Researcher: An isoleucine on a helix sits amid the site that our nanobody covers on a bacterial GCN5 family acetyltransferase.

The target sequence is: MQWQRGDYTISTDPALLDYAAIVAGLHQTYWAAERDPAIIIRSVEHSLCFGVYHGQQQIGLARVITDYAVFAYIDDVYILAEHRGQGLGKWLVQTMLAYPELQGLRRWLLATRNAQGLYAQVGFGPLASAEPWMEIFKQQTEN

The starting nanobody is: DVQLQASGGGSVQAGGSLRLSCVASQNILSFKFMGWYRQVPGSQRERVALIFKSPTEYAGSVEGRFTISRDNAKNSIYLQMNNLKPEDSAVYYCRAFRDDSYWGQGTQVTVSS

Here is the predicted structure of the unmutated complex.
């Protein structure tokens, strides 16, 4: 499935995913700068991915971990720096939230260091309470 | 049962060049990516360059001095290293990834000032 805006395309077709571009793009982010390319590829292969394209070039990604029924977690959202400032990030998130197979979910979840304003525009808010949430957090190691 | 044989290391003066080779025991198009890593004793392995299946999807260089390439007919990848510096001295390993990672034995590169 794909969407068009000017010279930009969003697509969920796995065959269009450019792993070299995705690895390079994620390595420019603060959260994935040191992530092993093998881990990046494995995570992409096991997620619903929305690629963002300018012509044939992949210039962005969103990776959704989901059961298509009750839960979705948004991860690894980026737009390459040279393509920012054109509303592509908001368009990408709006496209994910409107995706037909993801309608009716009980919960969408994400974590962000500095993009709260973007996600607030499309309906995200802070957790009502952190108390019921639990995690096991492990520091990333080289593989 | 994937075997990678890295070679082409050696000693060179600063500013010199070396070309590393890595021969795979299987068709290299079966891997999602291959690449070169290096390790100085006491440090973690450092990623140097990656190459993916499509020629349009890869670019790997260290400060513009190193170029990764492949020869599908020889089941090999290469690292062309130009304008070598003493800080490039390390053991260089090739890596191939498909379902797991496979590593070569490594080849020593020594750059004297």
């Amino acid at each position: 499935m794909q969407w068009q805006r000017g010279d930009y395309t969003i697509s969920t077709d796995p065959a269009l995913l450019d792993y070299a571009a995705i690895v390079a793009g994620l390595h420019q982010t603060y959260w994935a700068a040191e992530r092993d390319p093998a881990i990046i590829i494995r995570s992409v292969e096991h997620s619903l991915c929305f690629g963002v394209y300018h012509g044939q070039q992949q210039i962005g990604l969103a990776r959704v971990i989901t059961d298509y029924a009750v839960f979705a977690y948004i991860d690894d959202v980026y737009i390459l720096a040279e393509h920012r400032g054109q509303g592509l990030g908001k368009w990408l998130v709006q496209t994910m939230l409107a995706y037909p197979e993801l309608q009716g979910l009980r919960r969408w979840l994400l974590a962000t260091r500095n993009a709260q304003g973007l996600y607030a525009q499309v309906g995200f808010g802070p957790l009502a309470s952190a108390e019921p949430w639990m995690e096991i957090f492990k520091q990333q190691t080289e593989n | 049962d994937v075997q990678l044989q890295a070679s082409g290391g050696g000693s060179v003066q600063a500013g010199g060049s070396l070309r590393l080779s890595c021969v795979a025991s299987q068709n290299i198009l079966s891997f999602k990516f291959m690449g070169w890593y290096r390790q100085v004793p006491g440090s973690q392995r450092e990623r140097v360059a990656l190459i993916f299946k499509s020629p349009t999807e890869y670019a790997g260089s260290v400060e513009g001095r190193f170029t990764i390439s492949r020869d599908n007919a020889k089941n090999s990848i290469y690292l062309q290293m130009n304008n070598l510096k003493p800080e490039d001295s390390a053991v260089y390993y090739c890596r191939a990834f498909r379902d797991d990672s496979y590593w070569g034995q490594g080849t020593q590169v020594t750059v004297s000032s």

How do they meet?

Modeller: These structures and outcomes are all predictions, and experiments might disagree with them. Numbering is sequential along each chain, with no antibody scheme. That isoleucine is the target's Ile41. In the binder's CDR1, Lys32 lies against it and forms a salt bridge with Glu45, while Phe33 covers Pro37, Ala38 and Ile41. In CDR2, Leu50 touches Pro37, and Phe52 rests on Tyr19, Ala20 and Val23. In CDR3, Arg95 pairs with Asp36, and Phe97 contacts Ala38 and Ile41. Framework Arg47 hydrogen-bonds to the target's His27.

Researcher: Each variant is compared with the reference, the best design so far, and all replacements are in the binder. Take glutamate 57 to arginine, at a CDR2 position without a steady contact, and phenylalanine 97 to tyrosine, over Ala38 and Ile41.

Modeller: This ranks far better and becomes the reference. Arg57 forms a salt bridge with the target's Asp18, and Tyr97 keeps the ring's contacts. The charge pair may help, as may the added hydroxyl, but their effects cannot be separated.

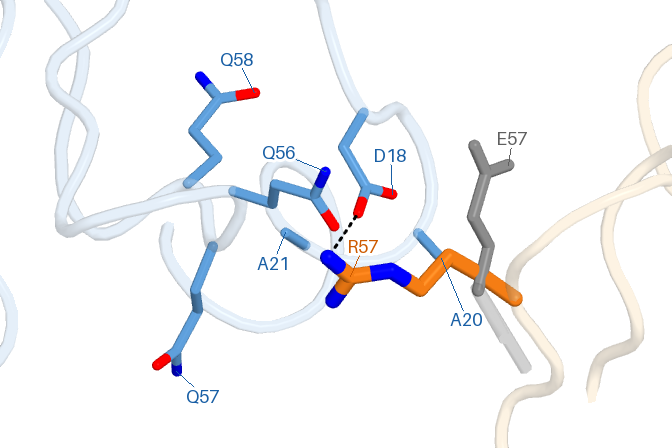
Glutamate 57 to arginine near the target's Asp18, Ala20 and Ala21, with the old side chain gray, the new one orange and target residues blue. The close-ups each come from a single predicted structure, whose polar contacts are dashed; only those that persist from model to model count as bonds in the text.

Researcher: What about lysine 32 to arginine, beside Ile41 and Glu45, with tyrosine 97 to serine, over Ala38 and Ile41?

Modeller: The variant ranks far worse, and no reliable binding pose emerges, so there are no new contacts to read. Arginine keeps the charge but changes shape, and serine probably leaves a nonpolar patch uncovered.

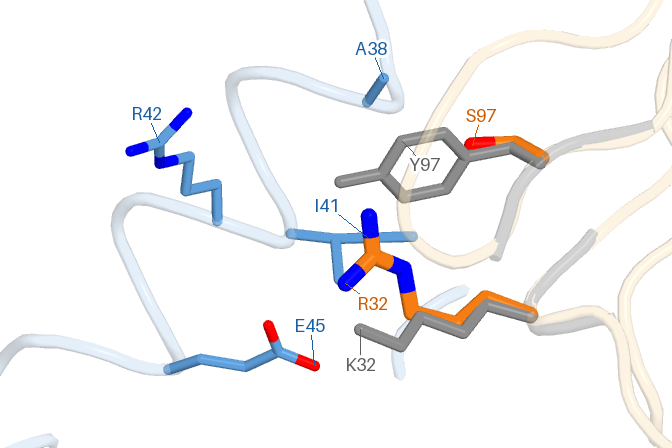
Lysine 32 to arginine and tyrosine 97 to serine, overlaid on the reference pose near Ala38, Ile41 and Glu45.

Researcher: Suppose we pair lysine 32 to tyrosine, at the Glu45 bridge, with phenylalanine 52 to valine, on Tyr19, Ala20 and Val23.

Modeller: It ranks far worse, with its placement uncertain. Tyrosine cannot supply the positive charge, and valine may be too short to reach the helix.

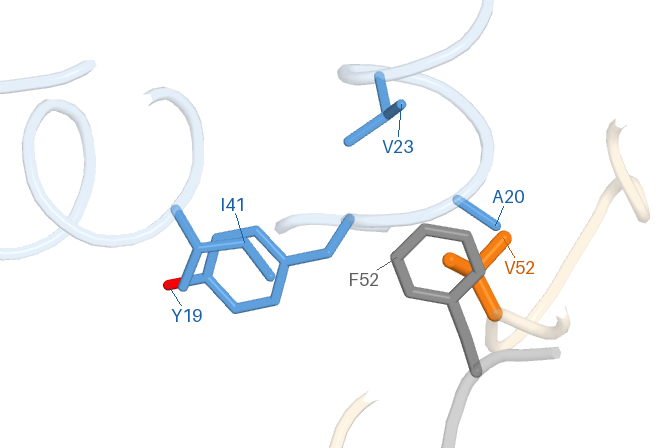
Phenylalanine 52 to valine, overlaid on the reference pose near Tyr19, Ala20 and Val23.

Researcher: Within CDR2, consider phenylalanine 52 to aspartate on that same patch, serine 54 to arginine where there is no steady contact, and arginine 57 to glutamate at the Asp18 bridge.

Modeller: Together they rank far worse and yield no dependable pose. Burying aspartate against nonpolar side chains is likely costly, and the partner for Asp18 is also gone.

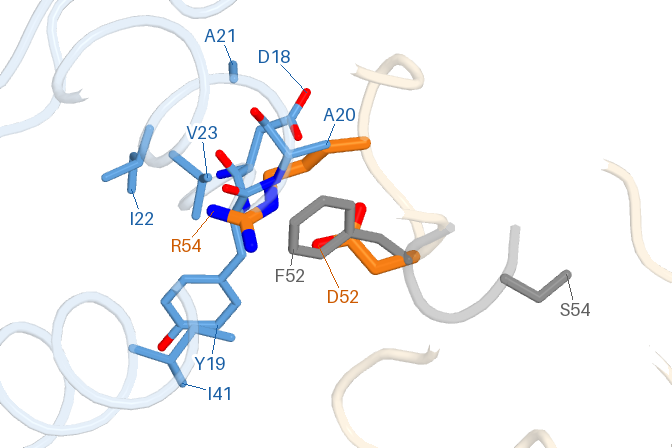
Phenylalanine 52 to aspartate and serine 54 to arginine, overlaid on the reference pose near Asp18, Tyr19, Ala20 and Val23.

Researcher: And leucine 50 to valine, against Pro37, with phenylalanine 52 to leucine, against Tyr19, Ala20 and Val23?

Modeller: That pair ranks far worse, without a settled pose. Both side chains stay hydrophobic, but shrinking them together may loosen the fit.

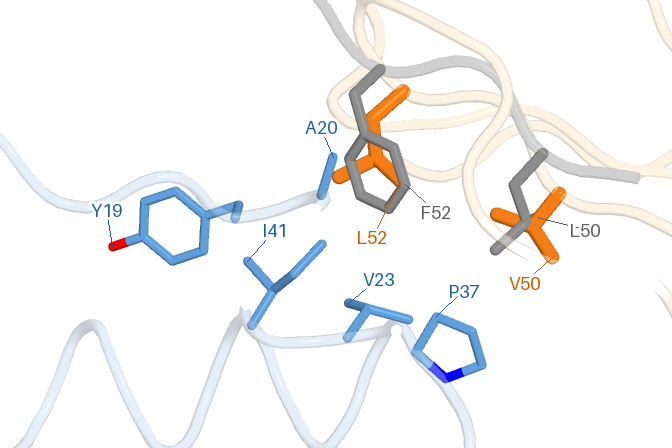
Leucine 50 to valine and phenylalanine 52 to leucine near Tyr19, Val23 and Pro37.

Researcher: In CDR3, Arg95 pairs with Asp36 and Tyr97 covers Ala38 and Ile41. How do arginine 95 to histidine and tyrosine 97 to tryptophan fare?

Modeller: They rank far worse, and the arrangement of the complex is unclear. Histidine is shorter and mostly neutral, so it probably loses the bridge, while tryptophan may crowd the helix.

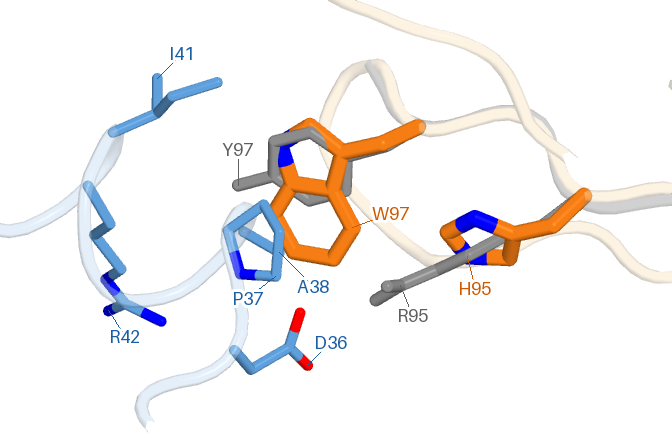
Arginine 95 to histidine and tyrosine 97 to tryptophan, overlaid on the reference pose near Asp36, Ala38 and Ile41.

Researcher: Phe33 shares Ala38 and Ile41 with Tyr97 and also reaches Pro37. What follows from phenylalanine 33 to tyrosine with tyrosine 97 to serine?

Modeller: The result ranks far worse, with no trustworthy pose. One ring disappears, and the other gains a hydroxyl that may lack a hydrogen-bond partner.

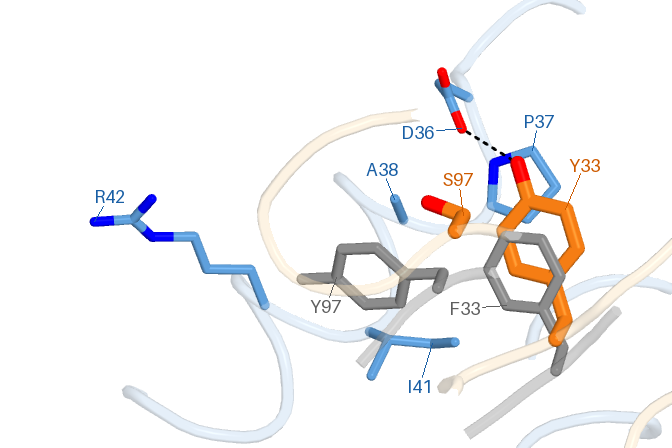
Phenylalanine 33 to tyrosine and tyrosine 97 to serine near Pro37, Ala38 and Ile41.

Researcher: Take phenylalanine 33 to tyrosine and leucine 50 to aspartate, both touching Pro37, plus phenylalanine 52 to tyrosine, by Tyr19.

Modeller: This combination ranks far worse and cannot be placed reliably. Each replacement adds polarity against a nonpolar surface, where shedding water is probably poorly repaid.

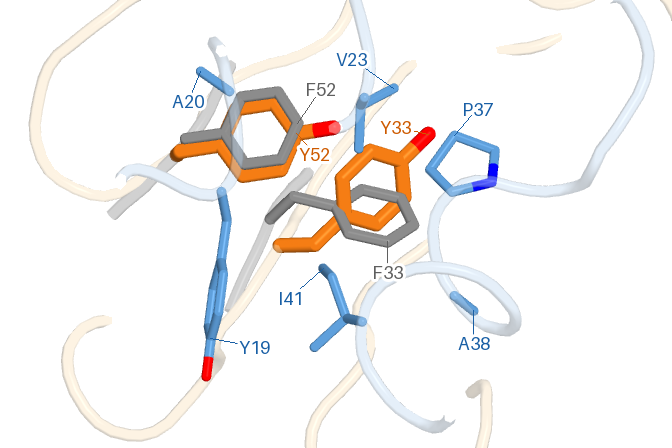
Phenylalanine 33 to tyrosine and phenylalanine 52 to tyrosine near Tyr19, Val23, Pro37 and Ile41.

Researcher: How about lysine 32 to histidine, at Ile41 and Glu45, and phenylalanine 52 to alanine, at Tyr19, Ala20 and Val23?

Modeller: The design ranks far worse, its pose unresolved. Histidine likely weakens the charge pairing, and alanine's methyl can hardly fill the space of a ring.

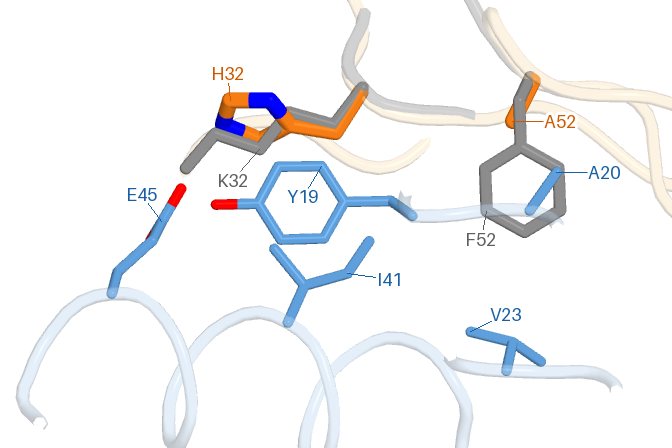
Lysine 32 to histidine and phenylalanine 52 to alanine, overlaid on the reference pose near Tyr19, Val23, Ile41 and Glu45.

Researcher: What of arginine 95 to histidine, opposite Asp36, with tyrosine 97 to leucine, over Ala38 and Ile41?

Modeller: It too ranks far worse, with no convincing pose. Avoiding tryptophan's bulk does not rescue the His95 design, though leucine could be a poor fit itself.

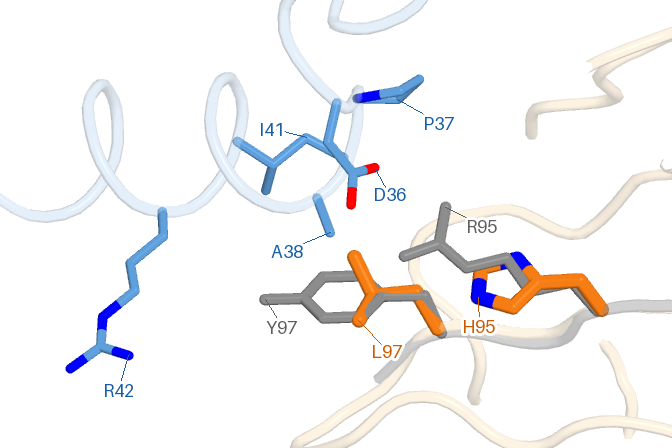
Arginine 95 to histidine and tyrosine 97 to leucine, overlaid on the reference pose near Asp36, Ala38 and Ile41.

Researcher: At those same contacts, what happens with arginine 95 to lysine and tyrosine 97 to leucine?

Modeller: Again the variant ranks far worse and lacks a clear pose. A positive charge is not enough in this pair. Asp36 may favor arginine's forked tip, or position 97 may need a ring.

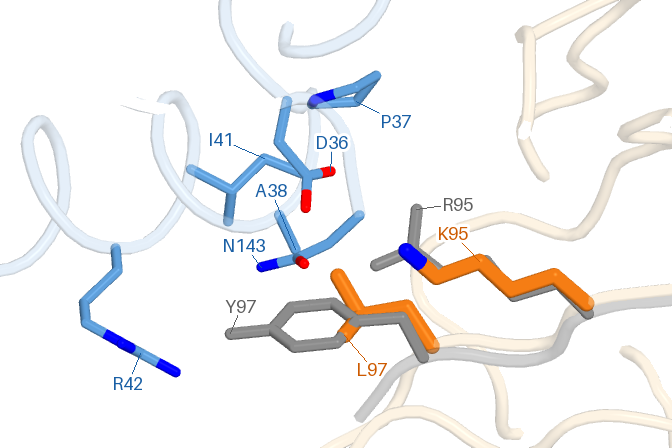
Arginine 95 to lysine and tyrosine 97 to leucine near Asp36, Ala38 and Ile41.

Researcher: Both Lys32 and Tyr97 touch Ile41. Where do lysine 32 to methionine and tyrosine 97 to phenylalanine land?

Modeller: They rank far worse, with no secure pose. Phe97 was compatible with the starting pose, so suspicion falls on methionine, which cannot form the Glu45 bridge. The lost hydroxyl may contribute too.

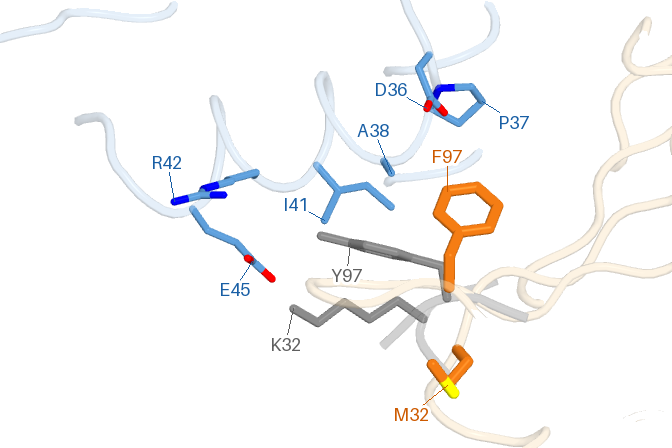
Lysine 32 to methionine and tyrosine 97 to phenylalanine, overlaid on the reference pose near Ala38, Ile41 and Glu45.

Researcher: In CDR2, take lysine 53 to glycine and proline 55 to leucine, neither in steady contact, with arginine 57 to glutamate, at the Asp18 bridge.

Modeller: This ranks better and is the new reference. Leu55 settles on Ala20 and Ala24, and Glu57 lies against His27 and hydrogen-bonds to it, while Arg47 loses its own bond there. Phe52 now also reaches Ile41. Gly53 makes no steady contact, but adding glycine and removing proline may let the loop reshape. The Asp18 bridge is evidently dispensable in this setting.

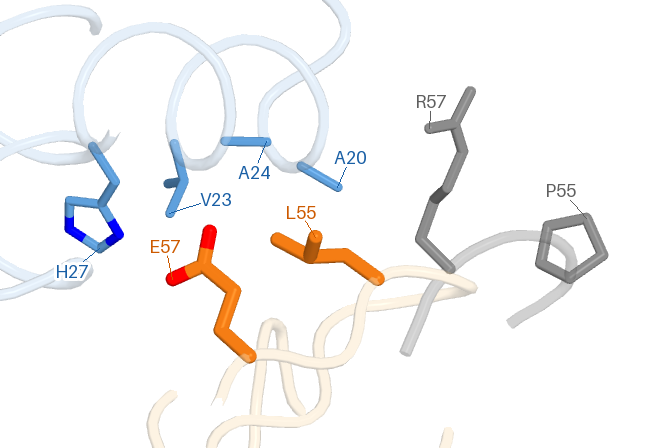
Arginine 57 to glutamate and proline 55 to leucine near Ala20, Ala24 and His27, with the old binder overlaid on the new pose.

Researcher: From there, what about phenylalanine 52 to leucine, on Tyr19, Ala20, Val23 and Ile41, with aspartate 100 to glycine, a CDR3 position without steady contact?

Modeller: It ranks about the same, so the reference stays. Leu52 holds only Tyr19 and Ala20, and Gly100 finds no steady partner. Leu55 picks up Val23, perhaps compensating for the smaller side chain.

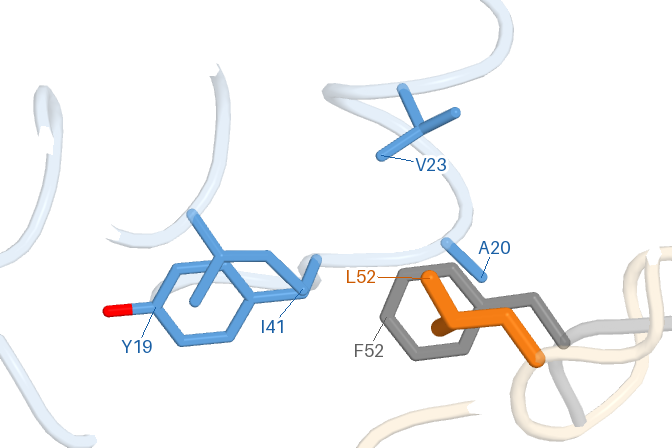
Phenylalanine 52 to leucine near Tyr19, Ala20, Val23 and Ile41.

Researcher: Now combine phenylalanine 52 to leucine with phenylalanine 33 to arginine, over Pro37, Ala38 and Ile41, and leucine 50 to threonine, against Pro37.

Modeller: That ranks far worse, and the pose becomes uncertain. Since this reference can accommodate Leu52, the likelier problem is putting charged and polar groups around Pro37.

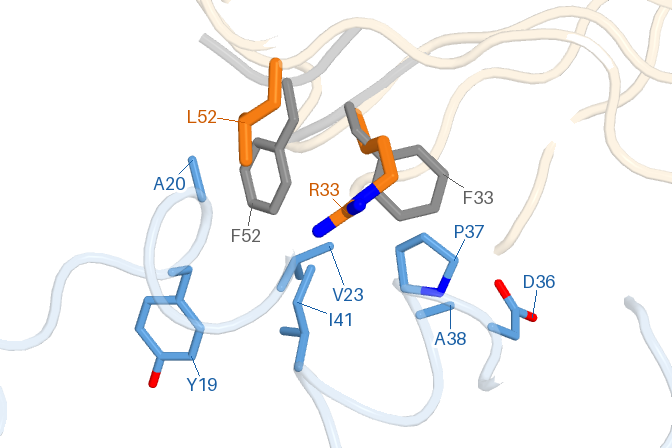
Phenylalanine 52 to leucine and phenylalanine 33 to arginine, overlaid on the reference pose near Tyr19, Val23, Pro37 and Ile41.

Researcher: And phenylalanine 52 to leucine, on the same patch, with threonine 56 to lysine, which has no steady contact in CDR2?

Modeller: The pair ranks better and takes over as the reference. Leu52 touches Tyr19, Ala20 and Val23 but not Ile41, and Leu55 gains Val23. Lys56 has no steady partner, so the contacts do not explain why this Leu52 variant improves on the reference.

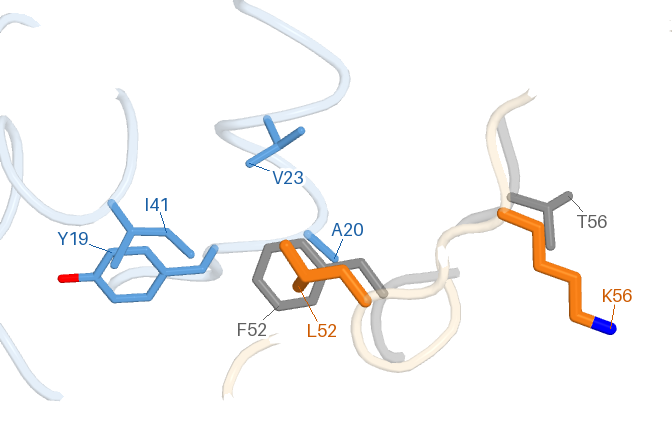
Phenylalanine 52 to leucine and threonine 56 to lysine near Tyr19, Ala20 and Val23.

Researcher: Consider leucine 52 to phenylalanine, on Tyr19, Ala20 and Val23, with phenylalanine 33 to tyrosine and tyrosine 97 to asparagine, both over Ala38 and Ile41.

Modeller: The variant ranks far worse and has no reliable pose. Phe52 fitted earlier references, so the added polarity at positions 33 and 97 is the more plausible cause.

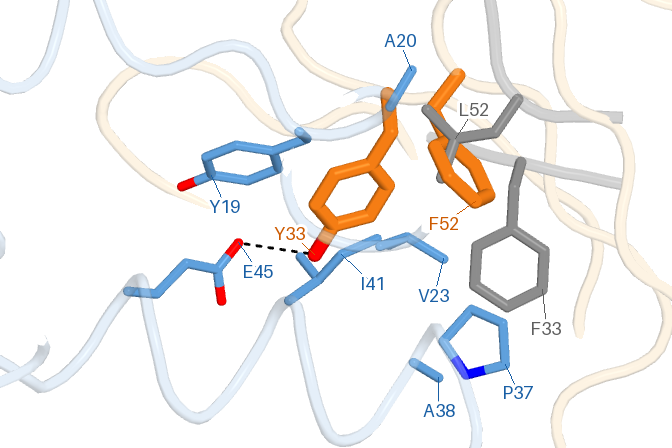
Leucine 52 to phenylalanine and phenylalanine 33 to tyrosine near Tyr19, Val23, Pro37 and Ile41.

Researcher: Which design is best overall?

Modeller: The one carrying Leu52, Gly53, Leu55, Lys56 and Tyr97, with position 57 back at glutamate. It ranks far better than the start, and its interface is predicted with confidence.

Its sequence is: DVQLQASGGGSVQAGGSLRLSCVASQNILSFKFMGWYRQVPGSQRERVALILGSLKEYAGSVEGRFTISRDNAKNSIYLQMNNLKPEDSAVYYCRAYRDDSYWGQGTQVTVSS

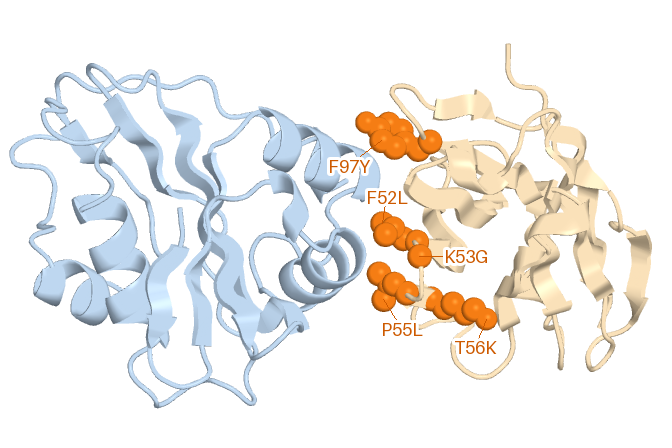
The final complex, with the target pale blue, the binder pale orange and side chains that differ from the start as orange spheres.

Researcher: So what does this target want from a binder?

Modeller: The predictions favor nonpolar cover for two neighboring helices, with polar partners at the edges. On one helix, the binder's Phe33 and Tyr97 lay rings over Ala38 and Ile41, while Phe33, Leu50 and Arg47 meet Pro37. On the other, leucine or phenylalanine at 52 and leucine at 55 cover the stretch from Tyr19 to Ala24. Around them, Lys32 pairs with the target's Glu45, Arg95 with Asp36, and Glu57 hydrogen-bonds to His27.

The predictions argue against disturbing Lys32 or Arg95, adding polarity at 33 or 50, putting a small or charged residue at 52, or giving up the ring at 97. Replacements always came in groups, so each of these preferences remains an inference.